Substitutions in an antibody Fv against the cyanobacterial FdxN element excision controlling factor protein

Target sequence: MDKVTHYRQVIKEIIHQHSRYSPSQKDCDTLGIIDEASDNYLLVDVGWYDSKRTHFVILHLRIVEQKIYVEWDGLESGVTRILLDKGVPKDDIILGFIRPEKRDLIDFSLI

Starting Fv: VH: QVQLVQSGAEVKKPGSSVKVSCKASGGPFRRFVIHWVRQAPGQGLEWIGRIDRLRGTINYNQKFKGRATITADKSTSTAYMELSSLRSEDTAVYYCARLPGGSQGDDNYWGQGTLVTVSS VL: QIQLTQSPSSLSASVGDRVTITCSASSSSFYLYWYQQKPGKAPKAWIYYGFLLNSGVPSRFSGSGSGTDYTLTISSLQPEDFATYYCQQYYGYLVTFGGGTKVEIK

Here is the predicted structure of the unmutated complex.
Amino acid sequence: MDKVTHYRQVIKEIIHQHSRYSPSQKDCDTLGIIDEASDNYLLVDVGWYDSKRTHFVILHLRIVEQKIYVEWDGLESGVTRILLDKGVPKDDIILGFIRPEKRDLIDFSLI
Amino acid sequence: QVQLVQSGAEVKKPGSSVKVSCKASGGPFRRFVIHWVRQAPGQGLEWIGRIDRLRGTINYNQKFKGRATITADKSTSTAYMELSSLRSEDTAVYYCARLPGGSQGDDNYWGQGTLVTVSS
Amino acid sequence: QIQLTQSPSSLSASVGDRVTITCSASSSSFYLYWYQQKPGKAPKAWIYYGFLLNSGVPSRFSGSGSGTDYTLTISSLQPEDFATYYCQQYYGYLVTFGGGTKVEIK
């Protein structure tokens, strides 16, 4: 299994583990959106809480040039720990939500 | 806007238990990881534990393991923290909170706090 | 099992002063956060990852550091900055708070 195929598998596992669908529509759903054609992977909260519409992105992961970009991370404790635990090397995890010049201030190897 | 509303203040005797509730409104409570944090008078913040309803996991500060029980009720969007075998040093304001995750945003919410006073 | 040591535990300063608060961790972590707490109120998230200001935090606040040692700096102290500041760190799913630094009017 090549590196990118492995990363897709890891990301899909994360998405499936955090997804939830409610057929009753009494509650909010956490939709897993998997687009392998563009390598974009999202978790989105969608639904209603009482009379108010709920819709927002919880997680956005992207594969770009054989690396995993964390474009948005709303998971508690951060998705980077989960990626490291699933065998993704530190150098292949890019914090897309942080400006490139500041990324060197963060050292994943000591988590 | 997500709000966390806690149950009211309680006065307890040593050796008894207290159960504090935390009801979420204005958002998808099911996905939230709810933390419990206390603050004794004039003291700092002390983490008690957390519950992740989505993954079904609960984690405790080792100090409170065996005395604290964190639960949640799916149908009422309410989390609970029960502390048993109360002592006078358990007198504190107890908070439920959504703590920051990986990205900057508005995912930091604290309840109003619940004062628990333990006295004889 | 992370310990966070904040220094100093308290300080007195005048409006306009430069104030620096430190937080040292027993283990390095990616996720270090600063909170501001005023008396009688719940803490507010202030600085993310040790350097990113939360929305609405004035630019006189800054954070720096990496690994185990982090600082919070207020370049010119204002009356609304008198508060207690806490650092907080994750280690896996476990959370630790620092002991706090109380900033008081001189």
């Amino acid at each position: 299994m090549d590196k990118v195929t492995h990363y897709r598998q890891v990301i899909k596992e994360i998405i499936h583990q955090h997804s939830r669908y409610s057929p009753s529509q009494k509650d909010c759903d956490t939709l897993g959106i998997i687009d392998e054609a563009s390598d974009n992977y999202l978790l989105v909260d969608v639904g209603w809480y009482d009379s108010k519409r709920t819709h927002f992105v919880i997680l956005h992961l992207r594969i770009v040039e054989q690396k995993i970009y964390v474009e948005w991370d709303g998971l508690e404790s951060g998705v980077t720990r989960i990626l490291l635990d699933k065998g993704v090397p530190k150098d292949d995890i890019i914090l897309g939500f942080i400006r490139p010049e500041k990324r060197d201030l963060i050292d994943f190897s000591l988590i | 806007q997500v709000q966390l509303v806690q149950s009211g203040a309680e006065v307890k005797k040593p050796g008894s238990s207290v159960k504090v509730s935390c009801k979420a409104s204005g958002g998808p409570f099911r996905r939230f990881v709810i933390h419990w944090v206390r603050q004794a008078p004039g003291q700092g913040l002390e983490w008690i534990g957390r519950i992740d309803r989505l993954r079904g996991t609960i984690n405790y500060n080792q100090k409170f393991k065996g005395r604290a029980t964190i639960t949640a009720d799916k149908s009422t969007s309410t989390a609970y923290m029960e502390l048993s075998s109360l002592r006078s040093e358990d007198t504190a304001v107890y908070y439920c909170a959504r703590l920051p995750g990986g990205s900057q945003g508005d995912d930091n919410y604290w309840g109003q706090g619940t004062l628990v006073t333990v006295s004889s | 099992q992370i310990q966070l040591t904040q220094s100093p535990s308290s300080l007195s300063a005048s409006v306009g002063d430069r104030v620096t608060i430190t937080c040292s961790a027993s283990s390095s972590s990616f996720y270090l956060y600063w909170y501001q707490q005023k008396p009688g109120k719940a803490p507010k998230a202030w600085i993310y990852y040790g350097f990113l200001l939360n929305s609405g935090v004035p630019s006189r606040f800054s954070g720096s550091g990496s690994g185990t040692d982090y600082t919070l700096t207020i370049s010119s102290l204002q009356p609304e900055d008198f508060a207690t500041y806490y650092c907080q760190q994750y280690y896996g799913y476990l959370v630790t708070f620092g002991g706090g630094t109380k900033v008081e009017i001189k």

The site mixes charged and hydrophobic surface. At the start, heavy-chain V33, H35 and R50 and light-chain Y90 surround target E76, CDR-H3 runs along target W72 to L75, and light-chain aromatics cover target L95, F97, I98 and I106. Numbering is sequential along each chain rather than by an antibody scheme.

All structures and outcomes here are computed predictions, not lab measurements. Each trial is compared with the parent, meaning the best design so far.

1. Heavy-chain V33→I enlarges a CDR-H1 residue resting against target E76. Carrying it, the binder is predicted to attach much more firmly. I33 still meets E76, but the pose shifts: heavy-chain R53 and K74 reach target Y49, and heavy-chain R55 forms a salt bridge with target D45. The extra methylene may help by reseating the Fv. This becomes the parent.

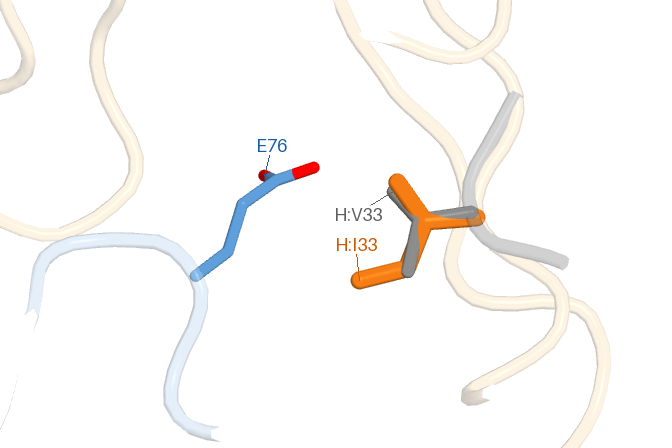
Heavy-chain V33→I beside target E76, with the old binder overlaid on the new pose, the old side chain gray, the new one orange and the target blue. The close-ups each come from a single predicted structure, whose polar contacts are dashed; the text goes by what most predictions agree on, which may be fewer bonds.

2. Heavy-chain R30→N / light-chain F51→V changes an arginine with no stable contact and a ring touching target L105 and I106. With both, the binder likely ranks above the parent in predicted binding. Heavy-chain N30 and L54 meet target F56, V51 keeps the ring's partners, and light-chain Y49 reaches target I106. Better packing plausibly outweighs a lost hydrogen bond to target T80, though neither substitution can take sole credit. Both carry forward.

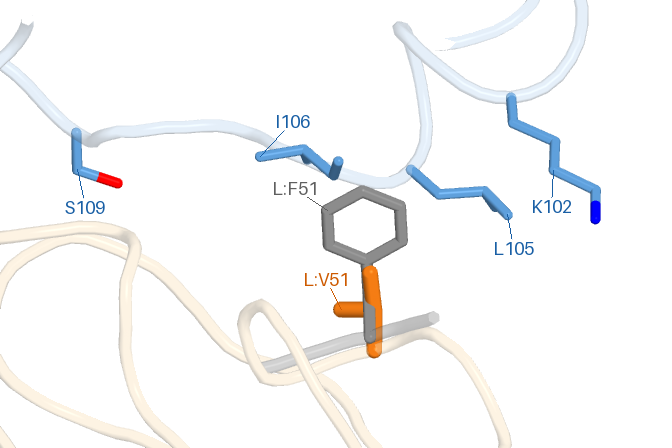
Light-chain F51→V near target K102, L105, I106 and S109.

3. Heavy-chain R53→Q replaces a CDR-H2 arginine lying against target Y49. The predicted binding outcome, relative to the parent, is a loss. Glutamine keeps that contact and adds a hydrogen bond, but heavy-chain L54 leaves target F56. The new bond may not repay the lost packing or charge.

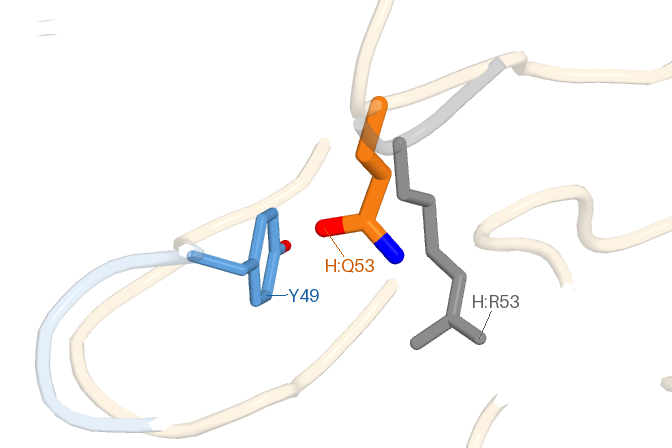
Heavy-chain R53→Q beside target Y49.

4. Heavy-chain R53→H / L99→T alters the same partner of target Y49 and a CDR-H3 leucine grazing target E76. Grafting these onto the parent loosens its predicted grip. H53 hydrogen-bonds to target Y49 and T99 stays marginal, while heavy-chain F32 loses target T54 and F56. Again, neighboring packing may be the cost.

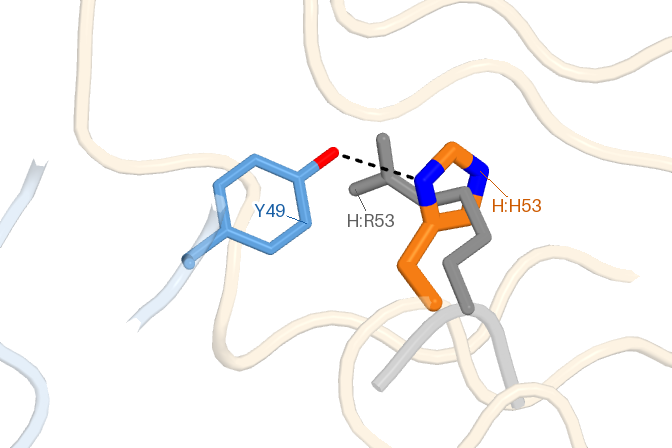
Heavy-chain R53→H beside target Y49.

5. Heavy-chain F32→L / L54→T changes two residues sharing target Y49, T54 and F56, with L54 also reaching target C28 and D45. Honestly, the modelled mutant looks like a step backward. L32 makes no consistent contact, and the threonine retains only target C28. The smaller side chains probably cannot cover this patch.

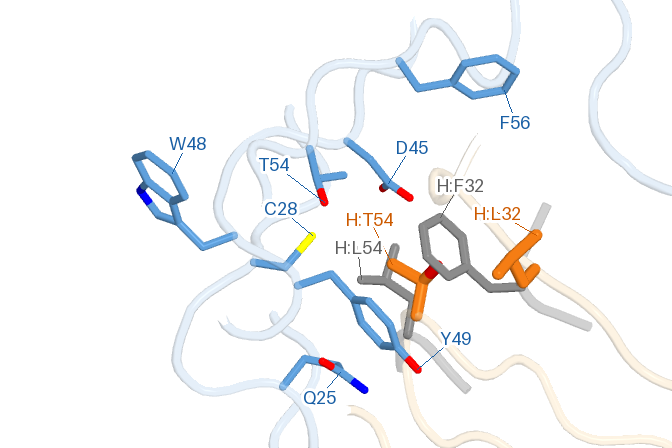
Heavy-chain F32→L / L54→T with target C28, D45, Y49, T54 and F56.

6. Light-chain S28→Y / V51→F replaces a serine hydrogen-bonded to target R81 and the valine against target L105 and I106. The predicted change in binding is a large decrease. Y28 keeps only its backbone bond to R81 while reaching target L84 and L110. F51 trades target L105 for I98, and light-chain Y49 loses target I106. Added bulk at either position could be responsible.

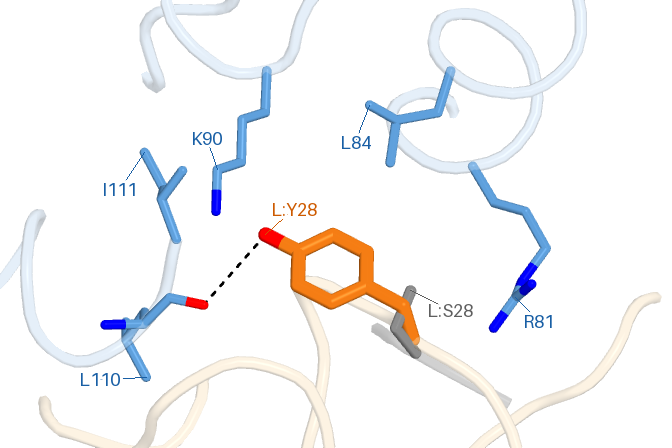
Light-chain S28→Y near target R81, L84 and L110.

7. Light-chain Y49→K swaps a CDR-L2 ring lying on target F97, I98 and I106. Carrying it, the binder is expected to attach far less firmly. Lysine keeps F97 and bonds to the backbone of target D73, but gives up both isoleucines as the pose moves. A slender, charged side chain seems a poor cover for this hydrophobic surface.

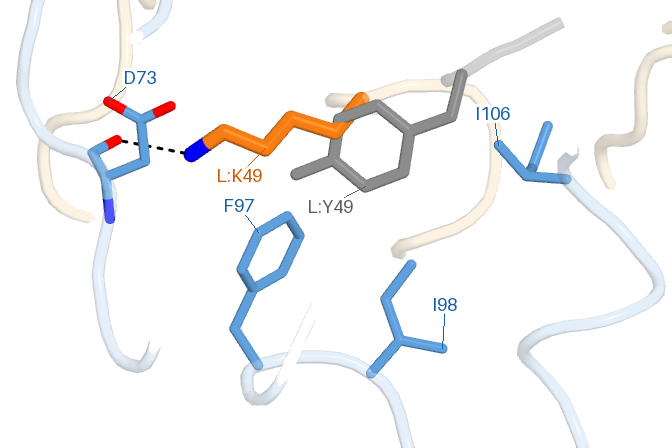
Light-chain Y49→K with target D73, F97, I98 and I106.

8. Heavy-chain F32→L / light-chain Y90→K replaces one ring on target Y49, T54 and F56 and another on target E76 and S77. With these, the binder is predicted to rank below the parent. L32 only brushes target Y49, K90 only brushes target E76, and heavy-chain H35 loses its hydrogen bond there. An opposite charge nearby does not guarantee a salt bridge, and either ring may be missed.

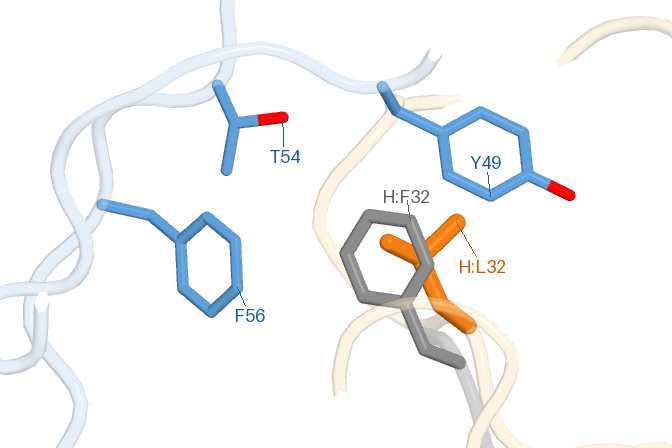
Heavy-chain F32→L with target Y49, T54 and F56.

9. Heavy-chain R53→P / light-chain F30→L changes the arginine on target Y49 and a ring on target T80, L95 and I106. The computed outcome against the parent is a large loss. Proline still touches target Y49, but L30 keeps only T80, and heavy-chain F32 slips off target T54 and F56. Reduced hydrophobic coverage and a constrained CDR-H2 could both contribute.

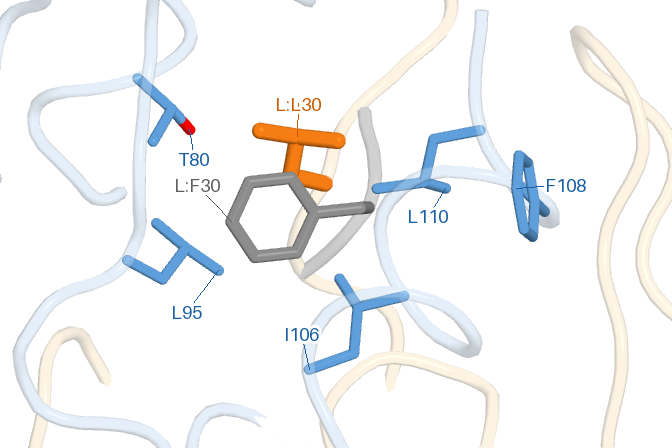
Light-chain F30→L near target T80, L95 and I106.

10. Heavy-chain F29→Y / F32→Y adds hydroxyls to one ring on target K52 and another on target Y49, T54 and F56. Grafting them on leaves the predicted grip about unchanged. Y29 loses its contact, while Y32 retains the aromatic partners and hydrogen-bonds to target T54. The effects may be small or may cancel, and the parent stays.

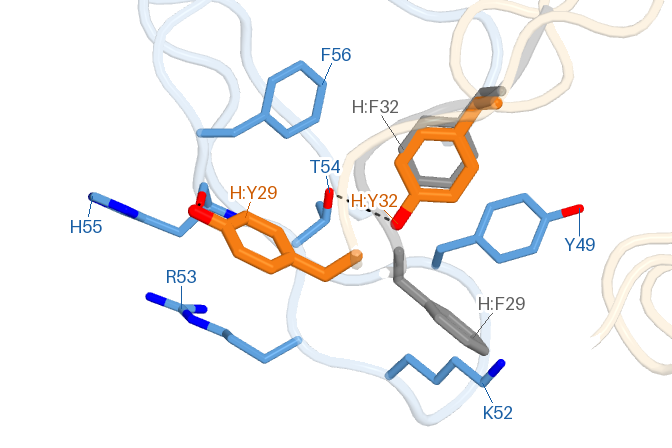
Heavy-chain F29→Y / F32→Y with target Y49, K52, T54 and F56.

11. Light-chain S29→E changes a serine that just grazes target R81. Honestly, the prediction looks like a wash. Glutamate hardly engages R81 either, so its charge probably remains in solvent. It is not kept.

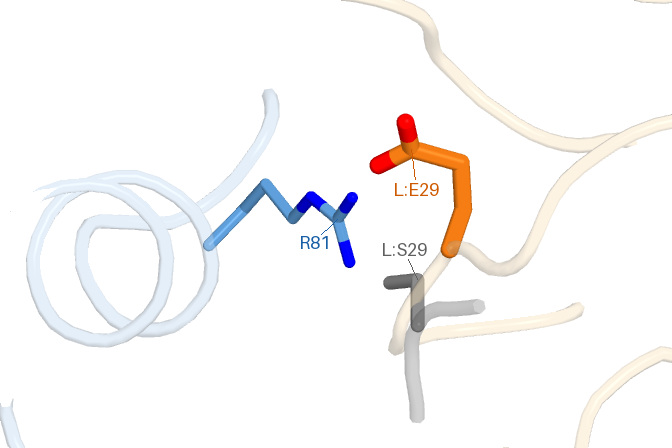
Light-chain S29→E beside target R81.

12. Heavy-chain N30→R / light-chain Y90→E replaces the asparagine on target F56 and the tyrosine on target E76 and S77. Predicted binding shows a steep decrease. R30 still meets F56 and E90 bonds to S77, but the new carboxylate sits close to target E76, which loses heavy-chain H35. Charge repulsion is one plausible contributor.

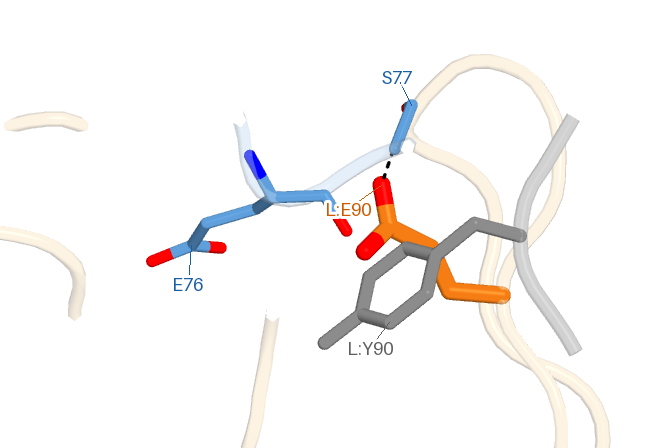
Light-chain Y90→E with target E76 and S77.

13. Light-chain S29→D puts a shorter acid at the fringe of target R81. Carrying it, the binder is expected to attach about as firmly as before. Aspartate gains a salt bridge with R81 and hydrogen bonds to its backbone and to target T80. These contacts don't explain the flat result, and the parent stays.

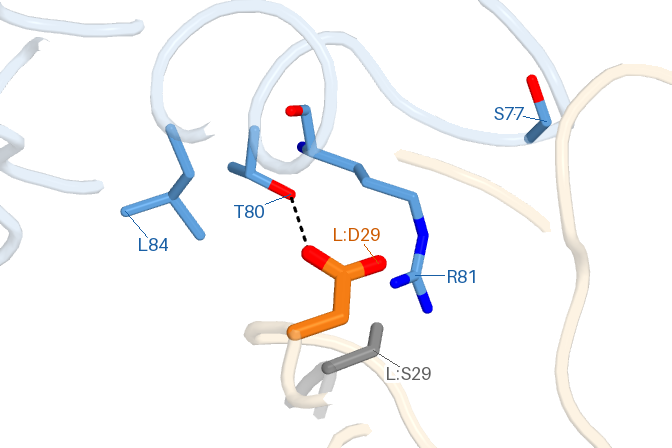
Light-chain S29→D near target S77, T80, R81 and L84.

14. Heavy-chain S103→D changes a CDR-H3 serine tucked against target W72, D73 and F97 and bonded to the D73 backbone. With it, predicted binding ranks far below the parent's. Those contacts give way to a backbone bond with target G74, and the pose shifts. The spot probably cannot accommodate a larger, negative group beside target D73.

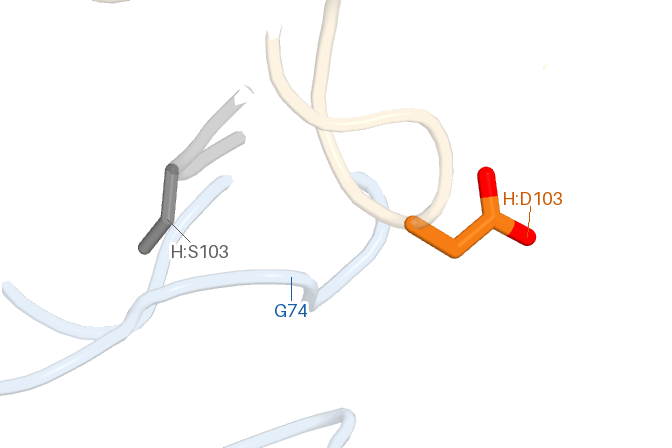
Heavy-chain S103→D beside target G74, with the old binder overlaid on the new pose.

15. Light-chain S28→L replaces the serine whose side chain and backbone both bond to target R81. The predicted outcome against the parent is a wash, so it is not kept. Only the backbone bond survives, suggesting that the hydroxyl is dispensable and that its removal alone does not explain trial 6.

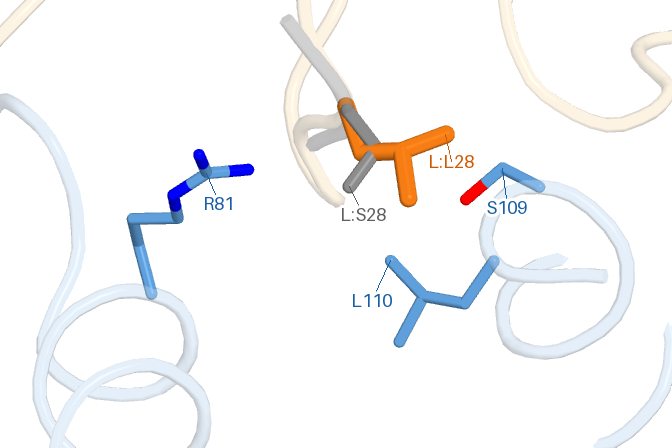
Light-chain S28→L near target R81, S109 and L110.

16. Light-chain Y90→E, now alone, replaces the ring on target E76 and S77. Grafting it onto the parent loosens the modelled grip. E90 touches only S77, and heavy-chain H35 loses packing against target E76, so the ring probably helps organize this cluster. The larger drop in trial 12 suggests that heavy-chain N30→R added harm there.

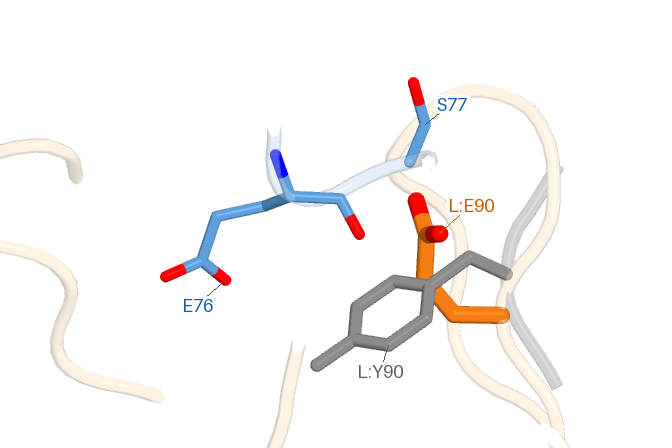
Light-chain Y90→E beside target E76 and S77.

The best design overall carries heavy-chain V33→I / R30→N and light-chain F51→V. It is predicted to bind far better than the starting Fv, with a confidently modelled interface.

Final Fv: VH: QVQLVQSGAEVKKPGSSVKVSCKASGGPFNRFIIHWVRQAPGQGLEWIGRIDRLRGTINYNQKFKGRATITADKSTSTAYMELSSLRSEDTAVYYCARLPGGSQGDDNYWGQGTLVTVSS VL: QIQLTQSPSSLSASVGDRVTITCSASSSSFYLYWYQQKPGKAPKAWIYYGVLLNSGVPSRFSGSGSGTDYTLTISSLQPEDFATYYCQQYYGYLVTFGGGTKVEIK

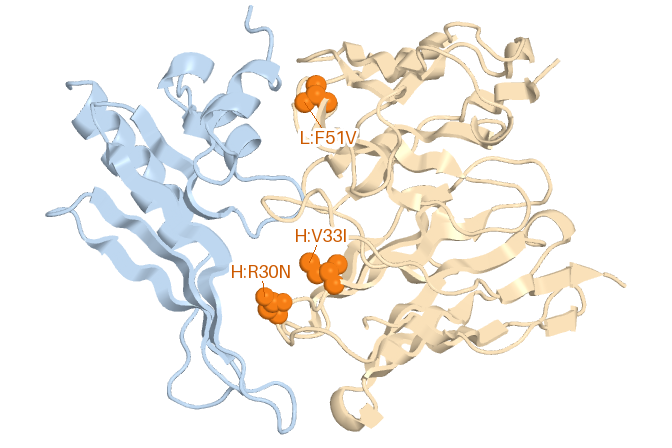
The final complex, with the target pale blue, the binder pale orange and the substituted side chains as orange spheres.

The predictions favor enclosing target E76 with heavy-chain I33 for packing, H35 for a hydrogen bond and R50 for a salt bridge, alongside the ring of light-chain Y90. They also favor small, neutral heavy-chain S103 where CDR-H3 pairs with the target backbone.

Around target Y49 and F56, the preferred heavy-chain set is an aromatic at 32, arginine at 53 and leucine at 54, with N30 nearby. The hydrophobic surface around target I106 suits light-chain F30, Y49 and the compact V51. Of these two groups, only heavy-chain R53 and light-chain Y49 are tested singly, so the rest are less certain.

Avoid charged replacements at light-chain 49 and 90, an acid at heavy-chain 103, and shrinking the side chains that span several hydrophobic partners. Light-chain 28 tolerates leucine and 29 tolerates acids, but extra polar contacts near target R81 bring no predicted gain.